Researcher: The target is the nucleoside-triphosphatase THEP1 from Rhodobacterales: MTLGYILAETRGEADRLLAELAARLQGEGRVVAGVVQSRAPSPGAHPCDMELAVLPEGPEIGISQRLGGGARGCRLDPASLEDAAVAVSARLSAGAEVLILNKFGAHEGSGRGFCPVLALALEQGIPALTAVNPRNLESFLAFTGGLETRLEADAHALHAWVEAALAR

The starting binder is a nanobody, numbered sequentially along its chain: EVQLQASGGGLVQPGGSLRLSCAASGIIVSTVIMSWYRQAPGKQREVVATIFPSGSTIYQDSVEGRFTISRDMAKNTVYLQMNSLKPEDTAVYFCNARDLQGGIRQYWGQGTQVTVSS

Folding the sequences together gives this model.
């Protein structure tokens, strides 16, 4: 199957693994499209502050919106998310070999955000890798319909899976 | 209203062939992801073949080379040609449509029984 995912149980771990994978694949000469976290959260930063890099050549986008000082959760900026999705779709059509998406979230569960990008990669047989928060797993599995592969959150396993998918 | 009507199951000897049909109404089969699933007694439902809007196909390893998914646009129907059938292919077969435009929506047909037995 050409769609892999890791379960994002530890804050920041999946983001780091996917960003490192993308950098490694690019350093090996692969054409990588997608979105990865460009800045790791710092201990003092608000949990919802994040910057994403659109691959392969930017831009970097702030897609988080804060909800006051309460513990209400993070809200993604829909306009920035849609802009990034358009850019990634264009890069898939331009010959990207691998799609890496930092996560499949609530927007994707509703068919928005990067969901159309992921659908395009799946349809075109382009290997795709994402991270899924447990709360969104049911929506993700409904989207994939059994075409997915669960992967270990391990840098070697992720790279090996991508290379195996590319060899097909 | 979207409806998927699966048919074509039956009893066949090992090595035999069957062709399943899934007639669709309320959607156009070339605009959605169409799949055949199967469920053997006591087992979880599993995808065996998928055809994408582009016409690209994917198969489960255990059926690749033996099963062929196809569609007839004029009849708005998806087929599963099953050749070289084995006892382990015995299951209820379901067709499924996934419409990813504007949301994640999926639709299931009624099952059709395939039994491969001497």
């Amino acid at each position: 199957m050409t769609l892999g995912y890791i379960l994002a149980e530890t804050r920041g771990e999946a983001d780091r693994l996917l960003a490192e994978l993308a950098a490694r694949l690019q350093g090996e000469g692969r054409v990588v499209a997608g979105v990865v976290q460009s800045r790791a959260p710092s201990p003092g930063a608000h949990p919802c502050d994040m910057e994403l890099a659109v691959l392969p050549e930017g831009p970097e986008i702030g897609i988080s919106q804060r909800l006051g000082g309460g513990a209400r959760g993070c809200r993604l900026d829909p306009a920035s998310l849609e802009d990034a999705a358009v850019a990634v779709s264009a890069r898939l059509s331009a010959g990207a070999e691998v799609l890496i998406l930092n996560k499949f979230g609530a927007h994707e569960g509703s068919g928005r955000g990067f969901c159309p990008v992921l659908a395009l990669a799946l349809e075109q047989g382009i290997p795709a890798l994402t991270a899924v928060n447990p709360r969104n797993l049911e929506s993700f599995l409904a989207f994939t319909g059994g075409l997915e592969t669960r992967l270990e959150a391990d840098a070697h396993a992720l790279h090996a899976w991508v290379e195996a998918a590319l060899a097909r | 209203e979207v409806q998927l009507q699966a048919s074509g199951g039956g009893l066949v000897q090992p090595g035999g062939s069957l062709r399943l049909s899934c007639a669709a109404s309320g959607i156009i089969v070339s605009t959605v992801i169409m799949s055949w699933y199967r469920q053997a007694p006591g087992k979880q439902r599993e995808v065996v073949a998928t055809i994408f809007p582009s016409g690209s196909t994917i198969y489960q390893d255990s059926v690749e080379g033996r099963f062929t998914i196809s569609r007839d646009m004029a009849k708005n129907t998806v087929y599963l040609q099953m050749n070289s059938l084995k006892p382990e292919d015995t299951a209820v077969y379901f067709c499924n449509a996934r419409d990813l435009q504007g949301g994640i929506r999926q639709y299931w047909g009624q099952g059709t029984q395939v039994t491969v037995s001497s």

Where does it sit?

Modeller: Against the target's helical residues around Ala119 to Glu123 and Ala142 to Phe143, and the loop at Gly145 and Gly146. All structures and binding effects here are computed, not measured.

Researcher: In the binder's CDR2, Phe52 touches the target's Leu122 and Glu123. What about tyrosine in place of Phe52?

Modeller: That is predicted to strengthen binding greatly. The pose shifts, and Tyr52 lies against Ala119 and Phe143, hydrogen bonding to the Phe143 backbone. The binder's Ile33 and Ser56 gain contacts, while some with the target's Gly145 and Gly109 go. The added hydroxyl probably anchors the ring. This design becomes the parent, the best so far, on which changes build.

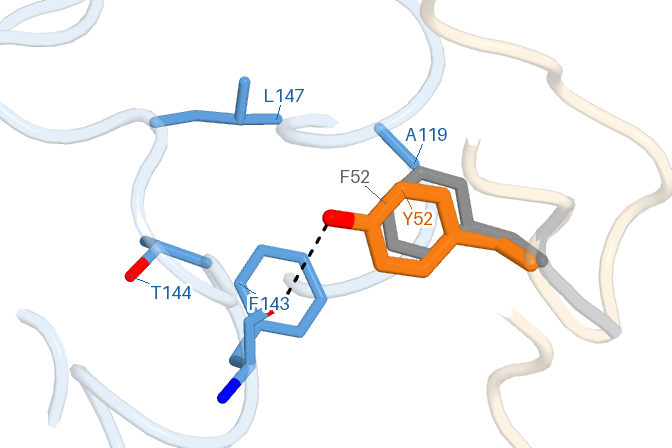
Tyrosine (orange) replaces Phe52 (gray, overlaid on the new pose) near the target's Ala119 and Phe143 (blue). Throughout, dashed lines are the polar contacts of just the one model drawn; the text goes by what most predictions agree on, which may be fewer bonds.

Researcher: Arg98 in CDR3 touches the target's Ala142 and hydrogen bonds to its backbone. What does leucine in place of Arg98 do?

Modeller: It is predicted to weaken binding sharply. The nanobody adopts a different pose, with Leu98 against the target's Glu20 and Ala23. Leucine's side chain cannot donate the hydrogen bond, which may have helped hold the original arrangement.

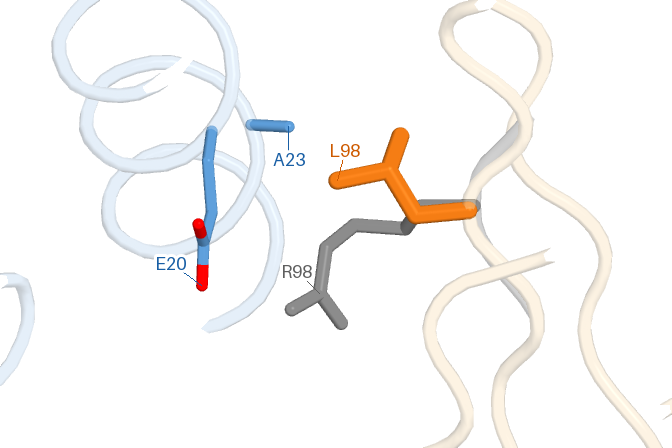
Leucine at 98 beside the target's Glu20 and Ala23, with the old binder overlaid on the new pose.

Researcher: Take arginine in place of Tyr52 together with tyrosine in place of Ile104. Tyr52 meets the target's Ala119 and Phe143, and Ile104 in CDR3 meets Glu138 and Ser139.

Modeller: The pair is predicted to weaken binding greatly, and no reliable pose emerges. Losing the ring at 52 or adding bulk at 104 could each be responsible.

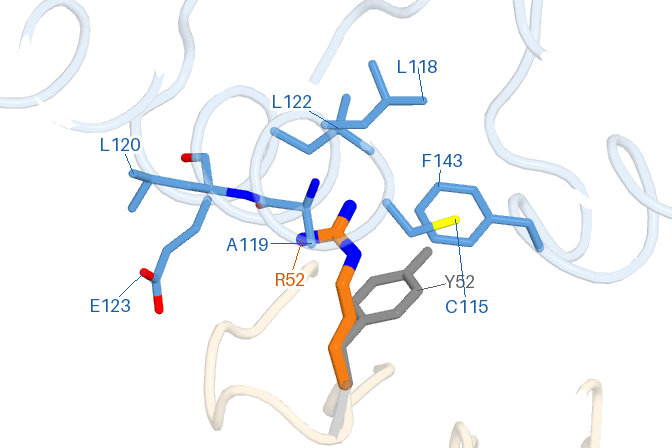
Arginine at 52, overlaid on the earlier pose, near the target's Ala119, Leu122 and Phe143.

Researcher: How about phenylalanine in place of Ile33 with threonine in place of Leu100? Ile33 in CDR1 touches the target's Phe143, and Leu100 in CDR3 touches Ser110, Gly111, Ala142 and Phe143.

Modeller: Together they are predicted to weaken binding severely, leaving the placement uncertain. Both alter the nonpolar packing around Phe143, but this design cannot separate their effects.

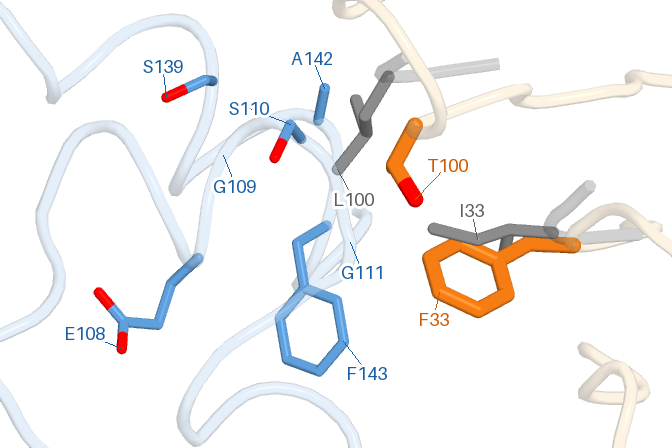
Phenylalanine at 33 and threonine at 100, with the target's Ser110, Ala142 and Phe143.

Researcher: Ile58 in CDR2 rests against the target's Leu122 and Leu147. And with methionine in place of Ile58?

Modeller: Binding is predicted to weaken greatly, with no dependable pose. Methionine is also hydrophobic, so these leucines may prefer a compact, branched partner to a long, flexible one.

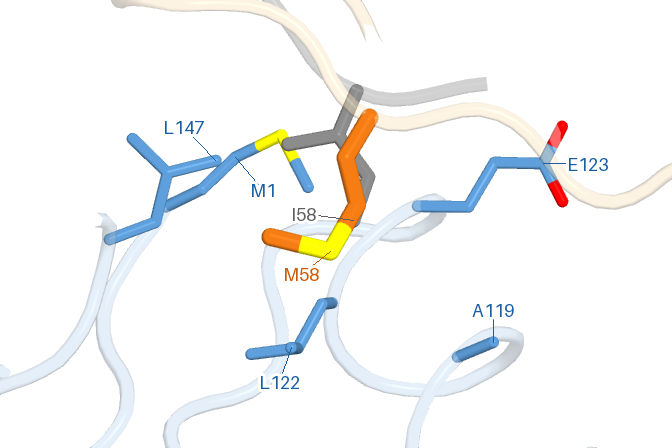
Methionine replaces Ile58 near the target's Leu122 and Leu147.

Researcher: Ser56 in CDR2 lies against the target's Ala119 and Glu123. What follows from valine in place of Ser56?

Modeller: Valine is predicted to weaken binding. It touches the same residues, but the binder's Thr57 loses a hydrogen bond to Glu123, and Leu100 loses contact with the target's Gly111. The extra bulk may nudge the binder off the helix.

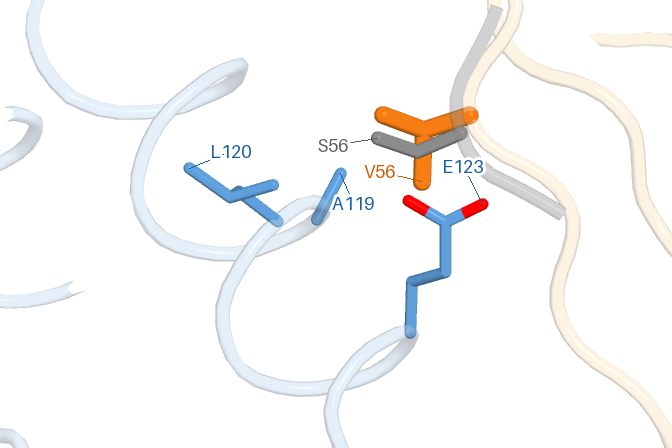
Valine replaces Ser56 beside the target's Ala119 and Glu123.

Researcher: What about glutamine in place of Leu100, which spans the target's Ser110, Gly111, Ala142 and Phe143?

Modeller: This change is predicted to weaken binding markedly, and the complex has no trustworthy pose. A polar amide is probably a poor substitute for leucine against alanine and phenylalanine.

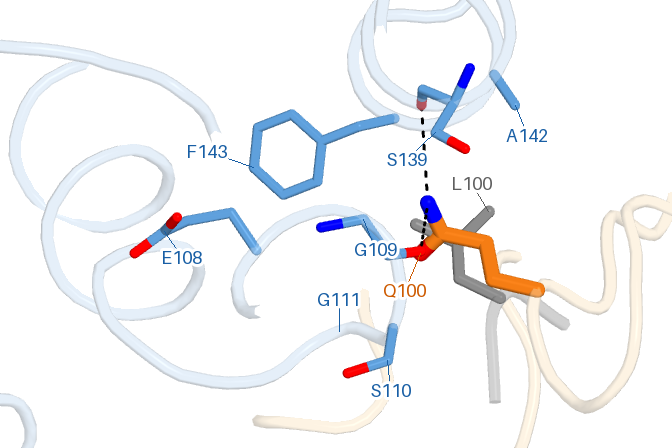
Glutamine replaces Leu100 among the target's Ser110, Gly111, Ala142 and Phe143.

Researcher: And threonine in place of Leu100 by itself, at that same patch?

Modeller: It too is predicted to weaken binding greatly, without a reliable pose. Shorter and more polar, threonine probably covers the patch poorly. It is enough alone to cause a large loss, so the earlier pair tells us little about phenylalanine at 33.

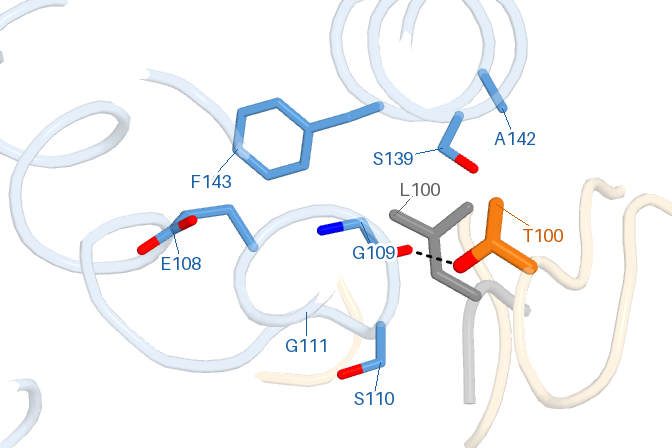
Threonine replaces Leu100 near the target's Gly111, Ala142 and Phe143.

Researcher: Back at the contact with the target's Ala119 and Glu123, how does asparagine in place of Ser56 fare?

Modeller: Asparagine is predicted to weaken binding substantially, and the pose becomes uncertain. Like valine it is larger than serine, so crowding is plausible.

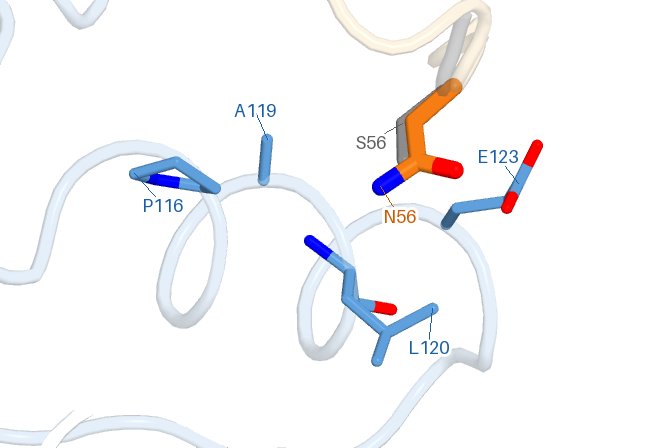
Asparagine at 56, overlaid on the earlier pose, near the target's Ala119 and Glu123.

Researcher: And alanine in place of Ser56, facing those same residues?

Modeller: Alanine is predicted to strengthen binding. It keeps the contacts with Ala119 and Glu123, so these alone don't explain the gain. A methyl group may fit closely while avoiding the cost of burying a hydroxyl. Ala56 joins Tyr52 in the parent.

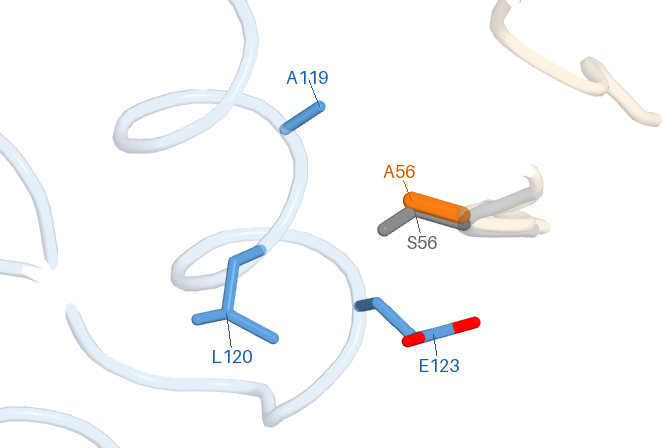
Alanine replaces Ser56 beside the target's Ala119 and Glu123.

Researcher: Suppose we combine phenylalanine in place of Tyr52 with leucine in place of Arg98. The old residues hydrogen bond to the target's backbone at Phe143 and Ala142, respectively.

Modeller: The combination is predicted to weaken binding greatly, and no convincing pose remains. Neither new side chain can make those bonds. That agrees with the earlier single changes, though the shares of this loss are unknown.

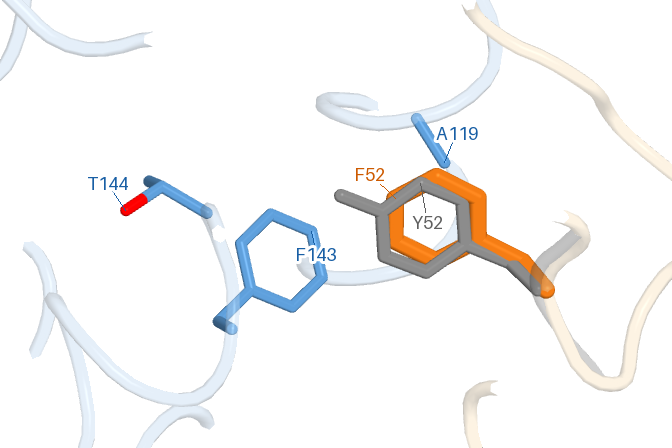
Phenylalanine at 52, overlaid on the earlier pose, near the target's Ala119, Phe143 and Thr144.

Researcher: With Ala56 touching the target's Ala119 and Glu123, what does glutamate in place of Ala56 do?

Modeller: Binding is predicted to weaken. Glu56 keeps those contacts and also reaches Leu120, but it probably pays for its size and for bringing a negative charge near Glu123.

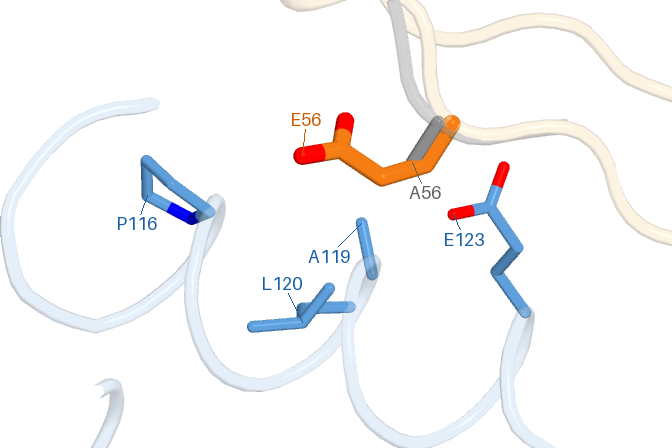
Glutamate replaces Ala56 near the target's Ala119, Leu120 and Glu123.

Researcher: What about valine in place of Leu100, over the target's Ser110, Gly111, Ala142 and Phe143?

Modeller: Valine is predicted to weaken binding sharply, giving no reliable placement. Being hydrophobic is apparently not enough, and leucine's reach and shape seem to matter too.

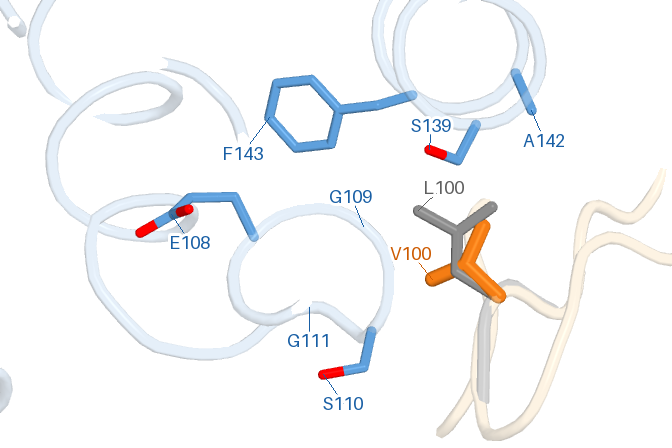
Valine replaces Leu100 among the target's Ser110, Gly111, Ala142 and Phe143.

Researcher: Ile104 now touches the target's Glu138, Ser139 and Ala142. How does phenylalanine in place of Ile104 fare?

Modeller: It is predicted to weaken binding considerably, with the pose left unresolved. A ring may be too bulky against this helix, which would also fit the design containing Tyr104.

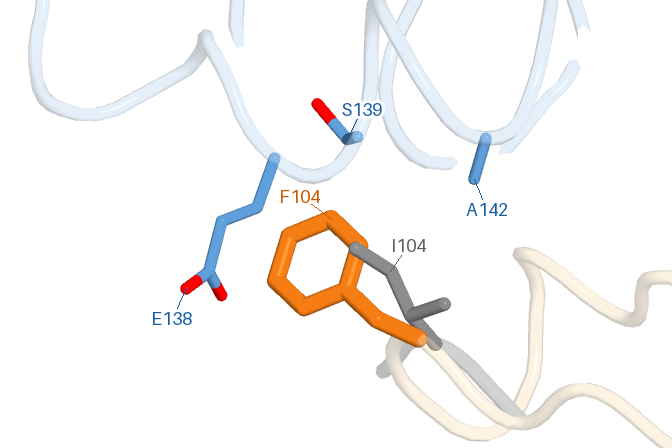
Phenylalanine replaces Ile104 beside the target's Glu138, Ser139 and Ala142.

Researcher: Consider valine in place of Ile58 and valine in place of Ile104. The first isoleucine meets the target's Leu122 and Leu147, and the second Glu138, Ser139 and Ala142.

Modeller: Together they are predicted to strengthen binding. Both valines keep those contacts, and Val58 adds the target's Met1. The binder's Val47 loses contact with Gly145, and its Asp61 loses a hydrogen bond to the Met1 backbone. Smaller branched side chains may seat more easily, but neither change can be credited alone. Both enter the parent.

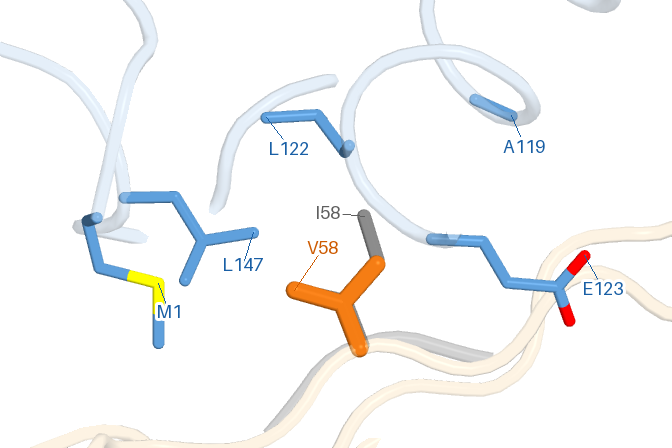
Valine replaces Ile58 near the target's Met1, Leu122 and Leu147.

Researcher: Leu100 still lies over the target's Ser110, Gly111, Ala142 and Phe143. What of histidine in place of Leu100?

Modeller: Histidine is predicted to weaken binding greatly. It keeps Ala142 and Phe143 and meets Ser139, hydrogen bonding to it through its own backbone, but leaves Ser110 and Gly111. The binder's Gln101 picks up Ser110, while Thr57 loses a hydrogen bond to Glu123. The flat, polar ring probably fits less well than leucine.

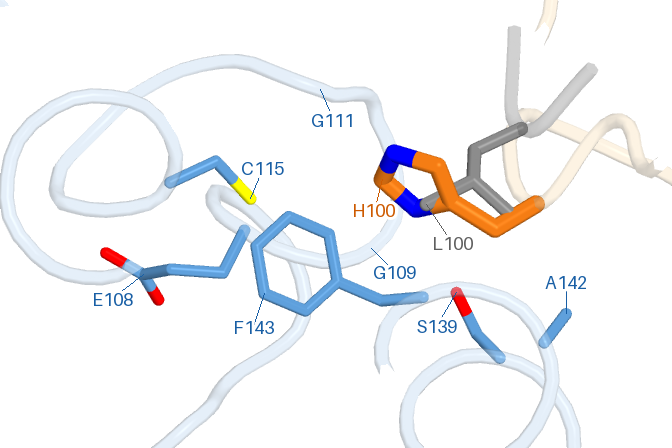
Histidine replaces Leu100 near the target's Gly111, Ser139, Ala142 and Phe143.

Researcher: Which design is best overall?

Modeller: The one with Tyr52, Ala56, Val58 and Val104. Its modelled interface is confident, and it is predicted to bind far more strongly than the starting nanobody: EVQLQASGGGLVQPGGSLRLSCAASGIIVSTVIMSWYRQAPGKQREVVATIYPSGATVYQDSVEGRFTISRDMAKNTVYLQMNSLKPEDTAVYFCNARDLQGGVRQYWGQGTQVTVSS

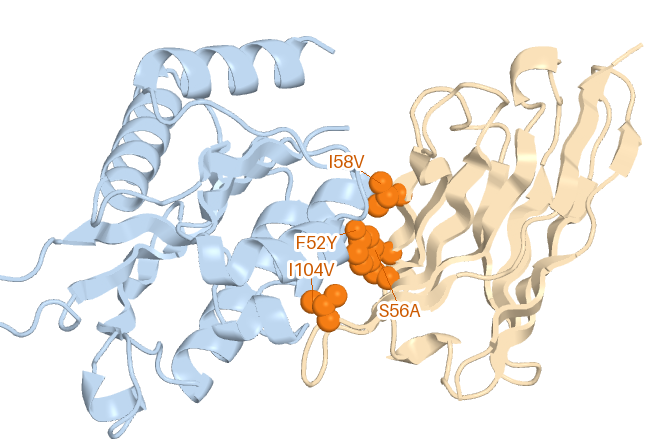
The final complex, with the target pale blue, the binder pale orange and the changed side chains as orange spheres.

Researcher: So what does this target want from a binder?

Modeller: The predictions favor nonpolar packing around its Phe143, held by hydrogen bonds to exposed backbone. On the binder, that means tyrosine at 52 bonding to Phe143, arginine at 98 bonding to Ala142, and leucine at 100 covering both, with Ile33 alongside. Tyr37 and Thr57 add bonds to the target's Gly145 and Glu123, though neither position is varied here.

Around that core they favor small side chains: alanine at 56 against Ala119 and Glu123, and valines together at 58 and 104. They argue against larger or acidic residues at 56, methionine at 58, aromatic rings at 104, shorter or polar residues at 100, and giving up the hydrogen bonds from 52 and 98.